User: How does an antibody grip a site where oily side chains, charged groups and strand backbone lie side by side? The target is TFB5, a subunit of the general transcription and DNA repair factor IIH, from Venturiales.

Target: MVKAIRGVLVQADESVMAIIKQIDNERKGFILQELDMQTCLIQPDKIDELERLVKARIKQHLPDVDDDDEEE

Starting Fv: VH: QVQLVQSGAEVKKPGSSVKVSCKASGGSFKNILIGWVRQAPGQGLEWMGVIHLSKGVADYPQRFQGRVTITADESTATAYMELRSLRSDDTAVYYCARIQPGGYFFNYLEYWGQGTLVTVSS VL: DIQMTQSPSSLSASVGDRVTITCRASDMIFKNLNWYQHKPGEAPKLLIYSASNLATGVPSRFSGSGSGTDFTLTINNLQPEDFATYYCQQSRASRVSFGGGTKVEIK

In silico complex, binder last:
């Protein structure tokens, strides 16, 4: 049995996973392990930064996700 | 759809450990995350951690580090939560739940087990 | 960690009332906020996911709103079966937090 690797589990739609992978390709150190098409293990001390980067890119690509945040 | 069946109630002494099982059935298991939540009498819901059922990868909140171990047996589609060094304030109902992605990040607890009462008393 | 502040901690209401429960996150969570109903002796039940979407089988008298840090659960035309404790919940990856709960009691 594979022992659990310490990290933060992220499960999301494949489109969000693509954004996470893109961010990790630009600057390594976010993804510890890709578990499946919708799940990866993220470095614990970088989860806050990753979330901010993902939210910014989602807002850019999916405005209906947060139509209350139209002010920029 | 996923159904979650938990092991039965337990009575434990302080200082011992307890291991609660959660068997998943129905639906696909390869991407399933199983979370654990407890509720002590008169208290709110408390997150205990999560495991990827088929890969066996787990994460725990800081307050449970060192006392909780969450494991999985893919062949039986069963997750286990073990809590060690039990104290009387660990008396609670322990739930497992299937975590469903809601469009962004890791989002909501859609299917719940029936709960397992663990009573810690001298 | 993101802290969830839920208010009120309890309220008394009558059948037919409109009740409102609020939840505030300590950091931006967009619409990643869920609501659960919990009755003694039962497992928690998902009511609302992603701030405003009704879960399957949940009556339309329940509604959720908000984004960012401020969220509201509204129960219109309160029914006897709605007397329960309600929890908000956010998840940041596998880092989950619940609000402290709001107990809705019969007046």
């Amino acid at each position: 049995m594979v022992k659990a690797i310490r990290g933060v589990l992220v499960q999301a739609d494949e489109s969000v996973m693509a954004i996470i992978k893109q961010i990790d390709n630009e600057r390594k150190g976010f993804i510890l392990q890709e578990l499946d098409m919708q799940t990866c293990l993220i470095q614990p001390d970088k989860i806050d930064e990753l979330e901010r980067l993902v939210k910014a890119r989602i807002k850019q690509h999916l405005p209906d996700v947060d139509d209350d945040d139209e002010e920029e | 759809q996923v159904q979650l069946v938990q092991s039965g109630a337990e009575v434990k002494k302080p200082g011992s450990s307890v291991k609660v099982s959660c068997k998943a059935s129905g639906g696909s298991f390869k991407n399933i995350l199983i979370g654990w939540v407890r509720q002590a009498p008169g208290q709110g819901l408390e997150w205990m951690g999560v495991i990827h059922l088929s890969k066996g990868v787990a994460d725990y909140p800081q307050r449970f580090q060192g006392r909780v171990t969450i494991t999985a047996d893919e062949s039986t589609a069963t997750a286990y939560m073990e809590l060690r060094s039990l104290r009387s304030d660990d008396t609670a109902v322990y739930y497992c739940a299937r975590i469903q992605p809601g469009g962004y990040f890791f989002n909501y607890l859609e299917y719940w087990g029936q709960g397992t009462l663990v009573t810690v008393s001298s | 960690d993101i802290q969830m502040t839920q208010s009120p901690s309890s309220l008394s209401a009558s059948v037919g009332d409109r009740v409102t429960i609020t939840c505030r996150a300590s950091d931006m969570i967009f619409k990643n906020l869920n609501w659960y109903q919990h009755k003694p002796g039962e497992a928690p039940k998902l009511l609302i996911y992603s701030a405003s979407n009704l879960a399957t089988g949940v009556p339309s008298r329940f509604s959720g709103s908000g984004s960012g840090t401020d969220f509201t659960l509204t129960i219109n035309n309160l029914q006897p079966e709605d007397f329960a404790t309600y929890y908000c919940q956010q998840s940041r990856a596998s880092r989950v937090s619940f609000g402290g709960g709001t107990k809705v009691e019969i007046k």

Advisor: It has to cover the oily surface while giving buried polar groups new partners. The structures and binding effects here, however believable, are computed and not measured. Numbering runs sequentially along each chain. Binder residues carry VH or VL, and all others belong to the target. Each step is compared with the reference, the best design so far.

User: Phenylalanine in place of VH Tyr104, in CDR-H3: keep or toss?

Advisor: Either; predicted binding is about the same. Tyrosine rests on helical Ile58, while phenylalanine also reaches Val16, Glu51, Val54 and Lys55. The wider contact brings no evident gain, so tyrosine stays.

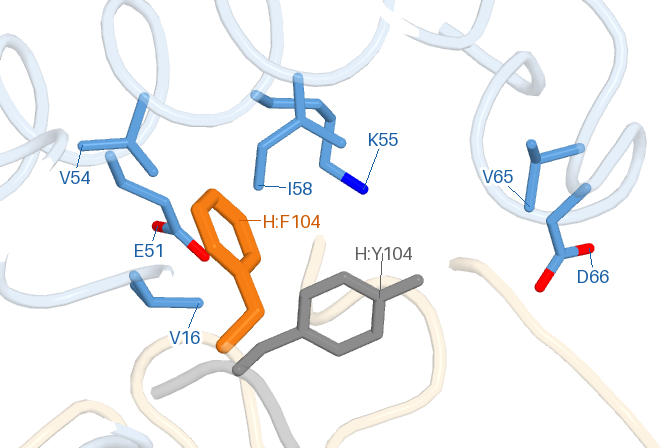
Phenylalanine in place of VH Tyr104 near Val16, Val54 and Ile58, with the old side chain gray, the new orange and target residues blue. Throughout, dashed lines are the polar contacts of just the one model drawn; the description keeps to bonds found in a majority of the models.

User: How do methionine, isoleucine and tyrosine in place of VH Lys55, Val57 and Ala58, in CDR-H2, change affinity?

Advisor: They are predicted to lower it, so the reference stands. Methionine keeps the Leu35 contact, isoleucine adds Ile5, and tyrosine lies against Ala4 while its backbone bonds to Ile5. These added contacts leave the loss unexplained.

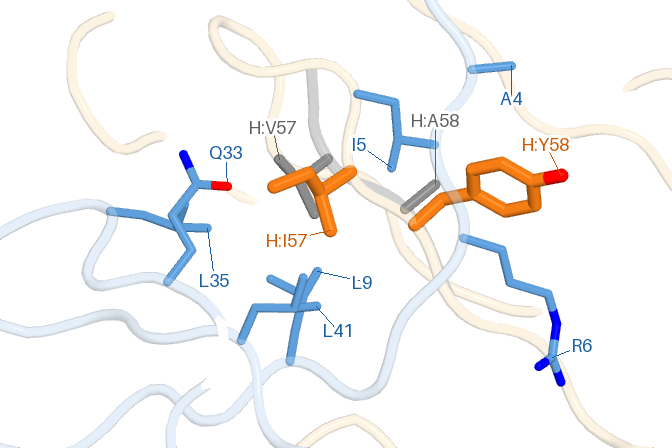
Isoleucine and tyrosine in place of VH Val57 and Ala58, near Ala4, Ile5 and Leu35.

User: Up, down or flat: isoleucine in place of VH Pro101, in CDR-H3?

Advisor: Up, by prediction, and this becomes the reference. Proline touches Gln11; isoleucine also reaches Ala12, and VH Tyr104 gains contact with Val16. The branched side chain may cover the end of the target's strand better.

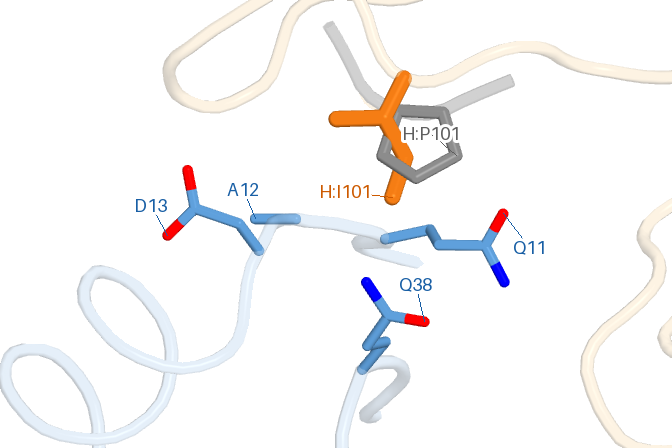
Isoleucine in place of VH Pro101, near Gln11 and Ala12.

User: Glutamate in place of VH Asp59, with asparagine and lysine in place of VL Phe30 and Ser94: keep or toss?

Advisor: Toss; modelled binding worsens sharply. In CDR-L3, serine's backbone and side chain both hydrogen-bond to the Leu9 backbone. Lysine gives that up for Ile47 and a salt bridge with Asp48. Asparagine loses the ring's packing on Lys55, though glutamate gains a bond to Leu9. Lost strand pairing is a plausible cause, but is not isolated.

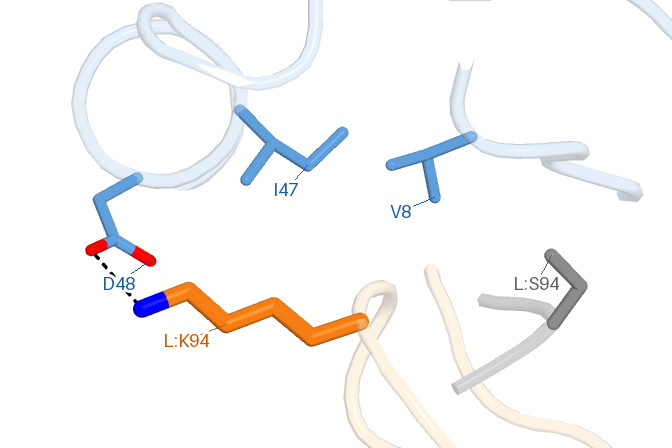
Lysine in place of VL Ser94 near Val8, Ile47 and Asp48, with the old binder laid onto the new pose.

User: What do glutamine, asparagine and serine in place of VH Asn31, His52 and Ile101 do to affinity?

Advisor: They are expected to lower it greatly, and are dropped. Glutamine, in CDR-H1, loses Gln11 and Asp36. Asparagine gives up histidine's bond to Asp36 and its packing on Leu35 and Thr39. Serine bonds to the Gln11 backbone but leaves Ala12. Several holds on the strands loosen together.

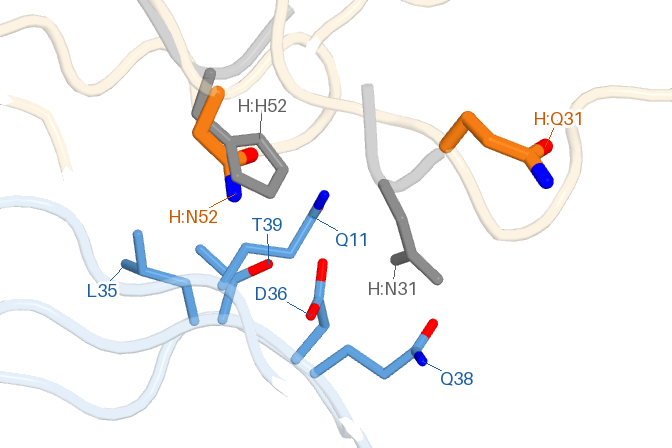
Glutamine and asparagine in place of VH Asn31 and His52, near Gln11, Leu35 and Asp36.

User: Up, down or flat: phenylalanine in place of VH Tyr104, now alongside VH Ile101?

Advisor: Down, in the prediction, so tyrosine stays. Here tyrosine covers Val16, Lys55 and Ile58, while phenylalanine retains only Ile58. Since this substitution is neutral earlier, its effect seems to depend on the surrounding loop.

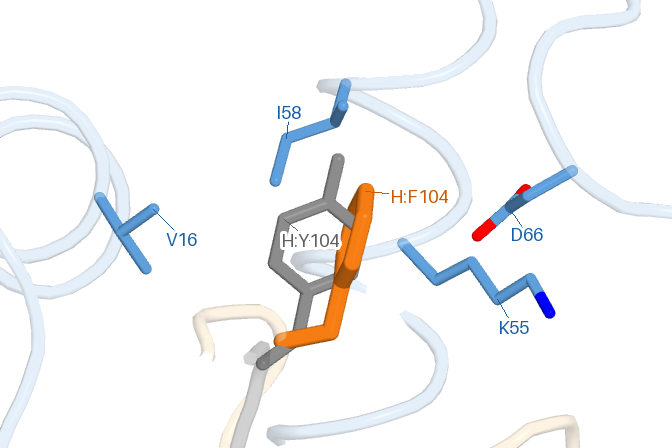
Phenylalanine in place of VH Tyr104, near Val16, Lys55 and Ile58.

User: Tyrosine, lysine and glycine in place of VL Phe30, Arg92 and Ala93: keep or toss?

Advisor: Keep; predicted binding improves, giving a new reference. Tyrosine, in CDR-L1, adds Glu51 to the Lys55 contact. Lysine preserves arginine's salt bridges with helical Asp48 and Glu51, with less packing, and glycine gives up alanine's hold on Val10. The ring's broader reach may help, but the three share the credit.

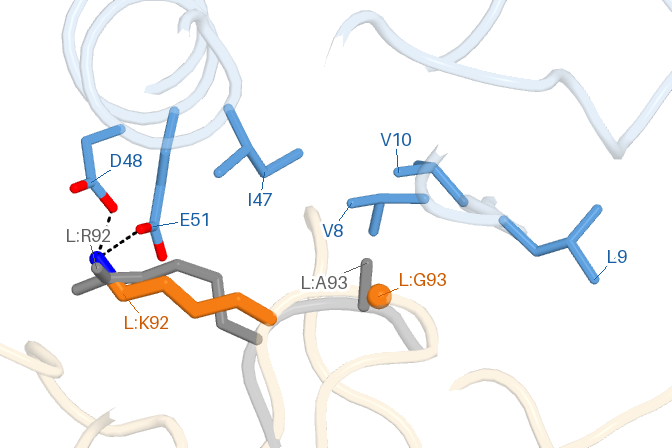
Lysine and glycine in place of VL Arg92 and Ala93, near Val10, Asp48 and Glu51.

User: How does serine in place of VL Lys31, in CDR-L1, change affinity?

Advisor: It probably leaves predicted affinity unchanged, and lysine stays. Serine loses the contact with Glu70 in the acidic tail, which suggests that contact contributes little.

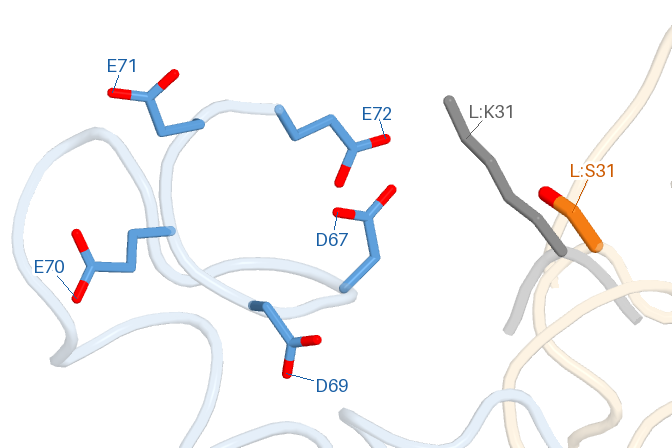
Serine in place of VL Lys31, near Asp69, Glu70 and Glu71.

User: Up, down or flat: tryptophan in place of VH Lys55, with arginines in place of VL Tyr30 and Lys92?

Advisor: Down, as modelled, so none is kept. Tryptophan adds a bond to the Leu35 backbone, and VL Arg92 keeps both salt bridges. VL Arg30 pairs with Glu51 but leaves Lys55, as does VH Tyr104. The new polar contacts may not repay the lost helix packing.

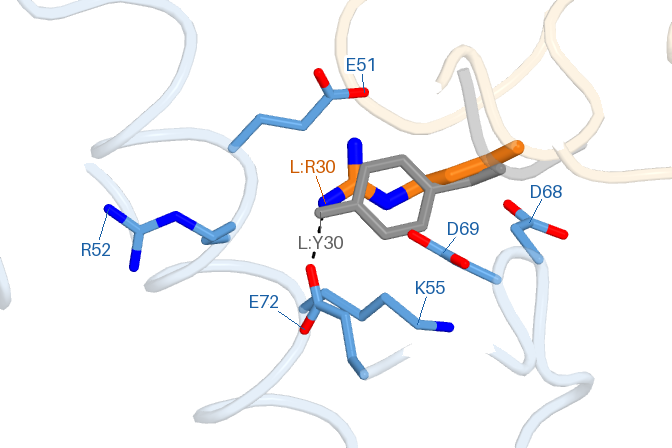
Arginine in place of VL Tyr30, near Glu51, Lys55 and Asp68.

User: Phenylalanine, leucine and arginine in place of VH Lys55, Ile101 and Asn107: keep or toss?

Advisor: Toss; computed binding worsens. Phenylalanine still meets Leu35, but leucine loses Ala12, and arginine, in CDR-H3, loses asparagine's bond to the Gln11 backbone without finding another partner. VH Asn31 also loses its bond to Gln38. The fit around Gln11 appears to suffer.

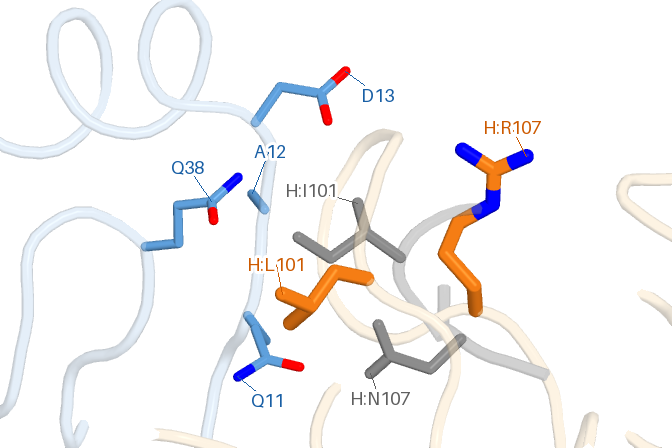
Leucine and arginine in place of VH Ile101 and Asn107, near Gln11, Ala12 and Gln38.

User: How does proline in place of VH Leu33, in CDR-H1, change affinity?

Advisor: It likely lowers predicted affinity, so leucine stays. Both touch Gln11, but VH Asn31 loses its bond to Gln38 while VH Ile101 moves against that residue. Proline's constrained backbone may shift the loop.

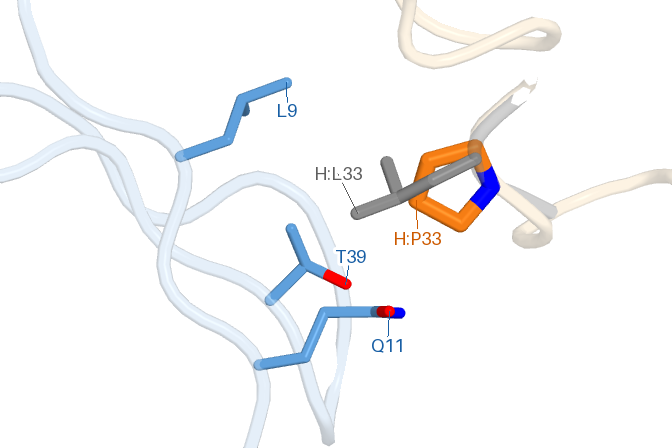
Proline in place of VH Leu33, near Leu9, Gln11 and Thr39.

User: Up, down or flat: arginine, lysine and glutamine in place of VL Lys92, Ser94 and Arg95?

Advisor: Far down, by prediction, and the reference holds. The original residues engage Asp48, Glu51, Leu9 and Val8. The variant has no reliable modelled placement, so its contacts cannot be read, though the strand-pairing serine is again among those replaced.

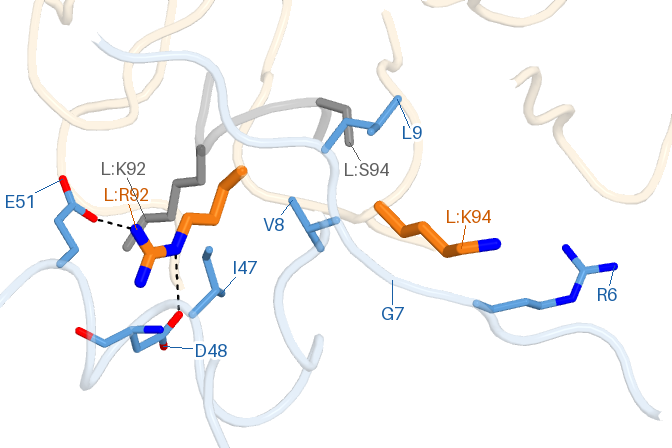
Arginine and lysine in place of VL Lys92 and Ser94, with Leu9, Asp48 and Glu51.

User: Phenylalanine in place of VH Leu33, with prolines in place of VL Gly93 and Ser94: keep or toss?

Advisor: Toss; predicted binding is much worse. Again the docking is too uncertain to show what becomes of the Gln11 and Leu9 contacts. Proline lacks both a backbone NH and serine's hydroxyl, so it plausibly cannot reproduce the bonds to Leu9.

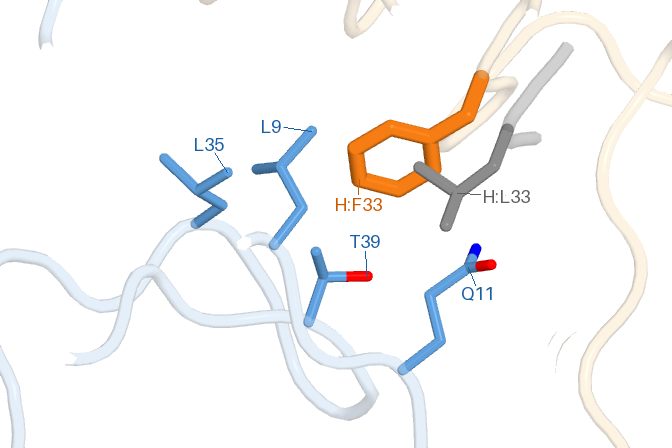
Phenylalanine in place of VH Leu33, with Leu9, Gln11 and Leu35.

User: How does affinity respond to alanine in place of VH Leu109, with leucine and arginine in place of VL Tyr30 and Lys92?

Advisor: It is expected to fall, so all are discarded. Both VL positions keep their partners on the helix, and VH position 109, in CDR-H3, has no lasting target contact either way. The contacts do not account for the loss.

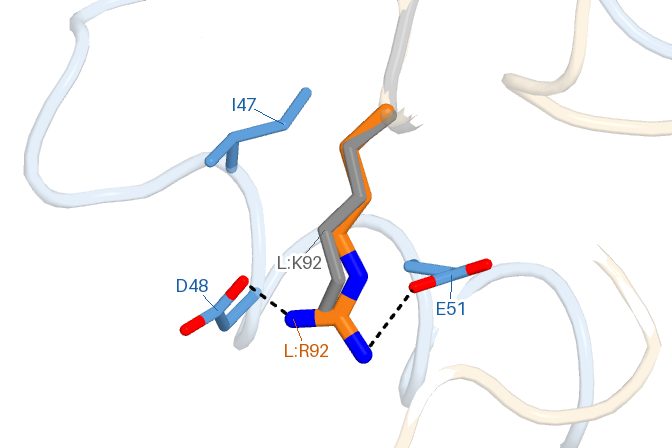
Arginine in place of VL Lys92, near Ile47, Asp48 and Glu51.

User: Up, down or flat: glycine and phenylalanine in place of VH Asn31 and Asn107, with serine in place of VL Lys31?

Advisor: Flat, as modelled, leaving the reference unchanged. Glycine keeps the backbone bond to Gln11 but loses Asp36 and Gln38. Phenylalanine gives up its position's bond to Gln11 and only grazes the strand, while serine leaves Glu70. Those lost contacts seem dispensable, unless effects cancel.

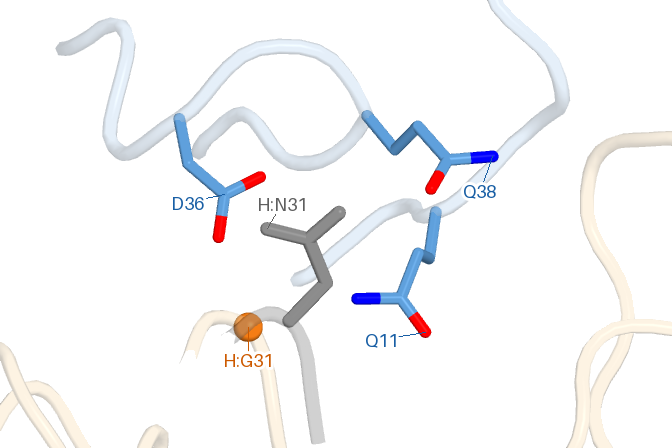
Glycine in place of VH Asn31, near Gln11, Asp36 and Gln38.

User: Leucine, phenylalanine and isoleucine in place of VH Ile32, Asn107 and Tyr108: keep or toss?

Advisor: Keep; computed binding improves, making this the reference. Phenylalanine trades the Gln11 bond for nonpolar contact with Leu9, and VL Lys92 settles against Asp48. VH positions 32 and 108 make no sustained target contact before or after. They may help position the ring, which merely grazes Leu9 in the previous step, but no single substitution can be credited.

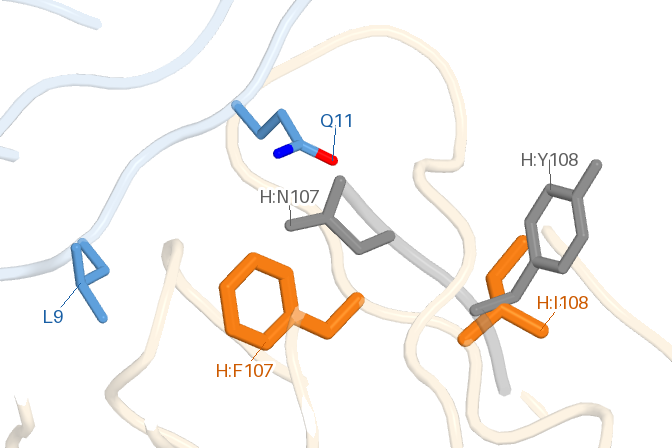
Phenylalanine and isoleucine in place of VH Asn107 and Tyr108, near Leu9 and Gln11.

User: Which design is best overall?

Advisor: That one, with a confidently modelled interface and far better predicted binding than the start. It carries VH Leu32, Ile101, Phe107 and Ile108, and VL Tyr30, Lys92 and Gly93.

Final Fv: VH: QVQLVQSGAEVKKPGSSVKVSCKASGGSFKNLLIGWVRQAPGQGLEWMGVIHLSKGVADYPQRFQGRVTITADESTATAYMELRSLRSDDTAVYYCARIQIGGYFFFILEYWGQGTLVTVSS VL: DIQMTQSPSSLSASVGDRVTITCRASDMIYKNLNWYQHKPGEAPKLLIYSASNLATGVPSRFSGSGSGTDFTLTINNLQPEDFATYYCQQSKGSRVSFGGGTKVEIK

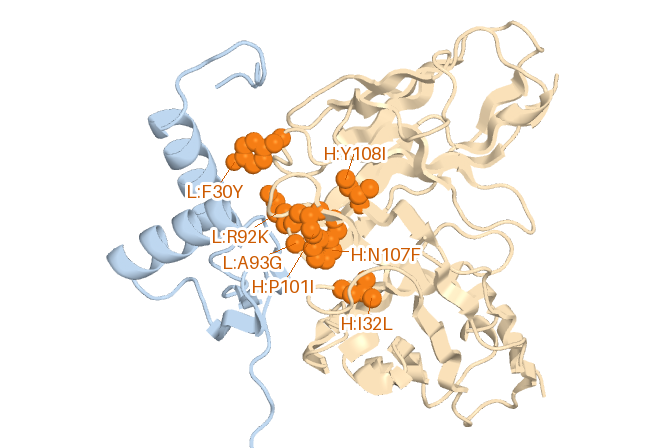
The whole final complex, with the target pale blue, the binder pale orange and side chains that differ from the start as orange spheres.

User: What does this target want from a binder?

Advisor: Along the strand from Val8 to Gln11, the predictions favor backbone hydrogen bonds from VL Ser94 and VH position 31, flanked by nonpolar cover from VH Leu33, Ile101 and Phe107. On the neighboring strands, VH His52 bonds to Asp36, and VH Val57 covers Leu35 and Leu41.

On the helices, they favor aromatic rings: VH Tyr104 over Val16, Val54 and Ile58, VL Tyr30 against Glu51 and Lys55, and VH Phe105, never varied here, among Val10, Ile20, Ile47 and Leu50. A positive charge at VL position 92 pairs with Asp48 and Glu51, and the best design uses lysine there.

The predictions disfavor proline at VH position 33. They also disfavor every combination that replaces VL Ser94, removes the ring at VL position 30 or puts a hydrophobic residue in place of VH Lys55, although none of these is tested alone. Contact with the acidic tail appears to offer little, and extra contacts alone do not ensure better predicted binding.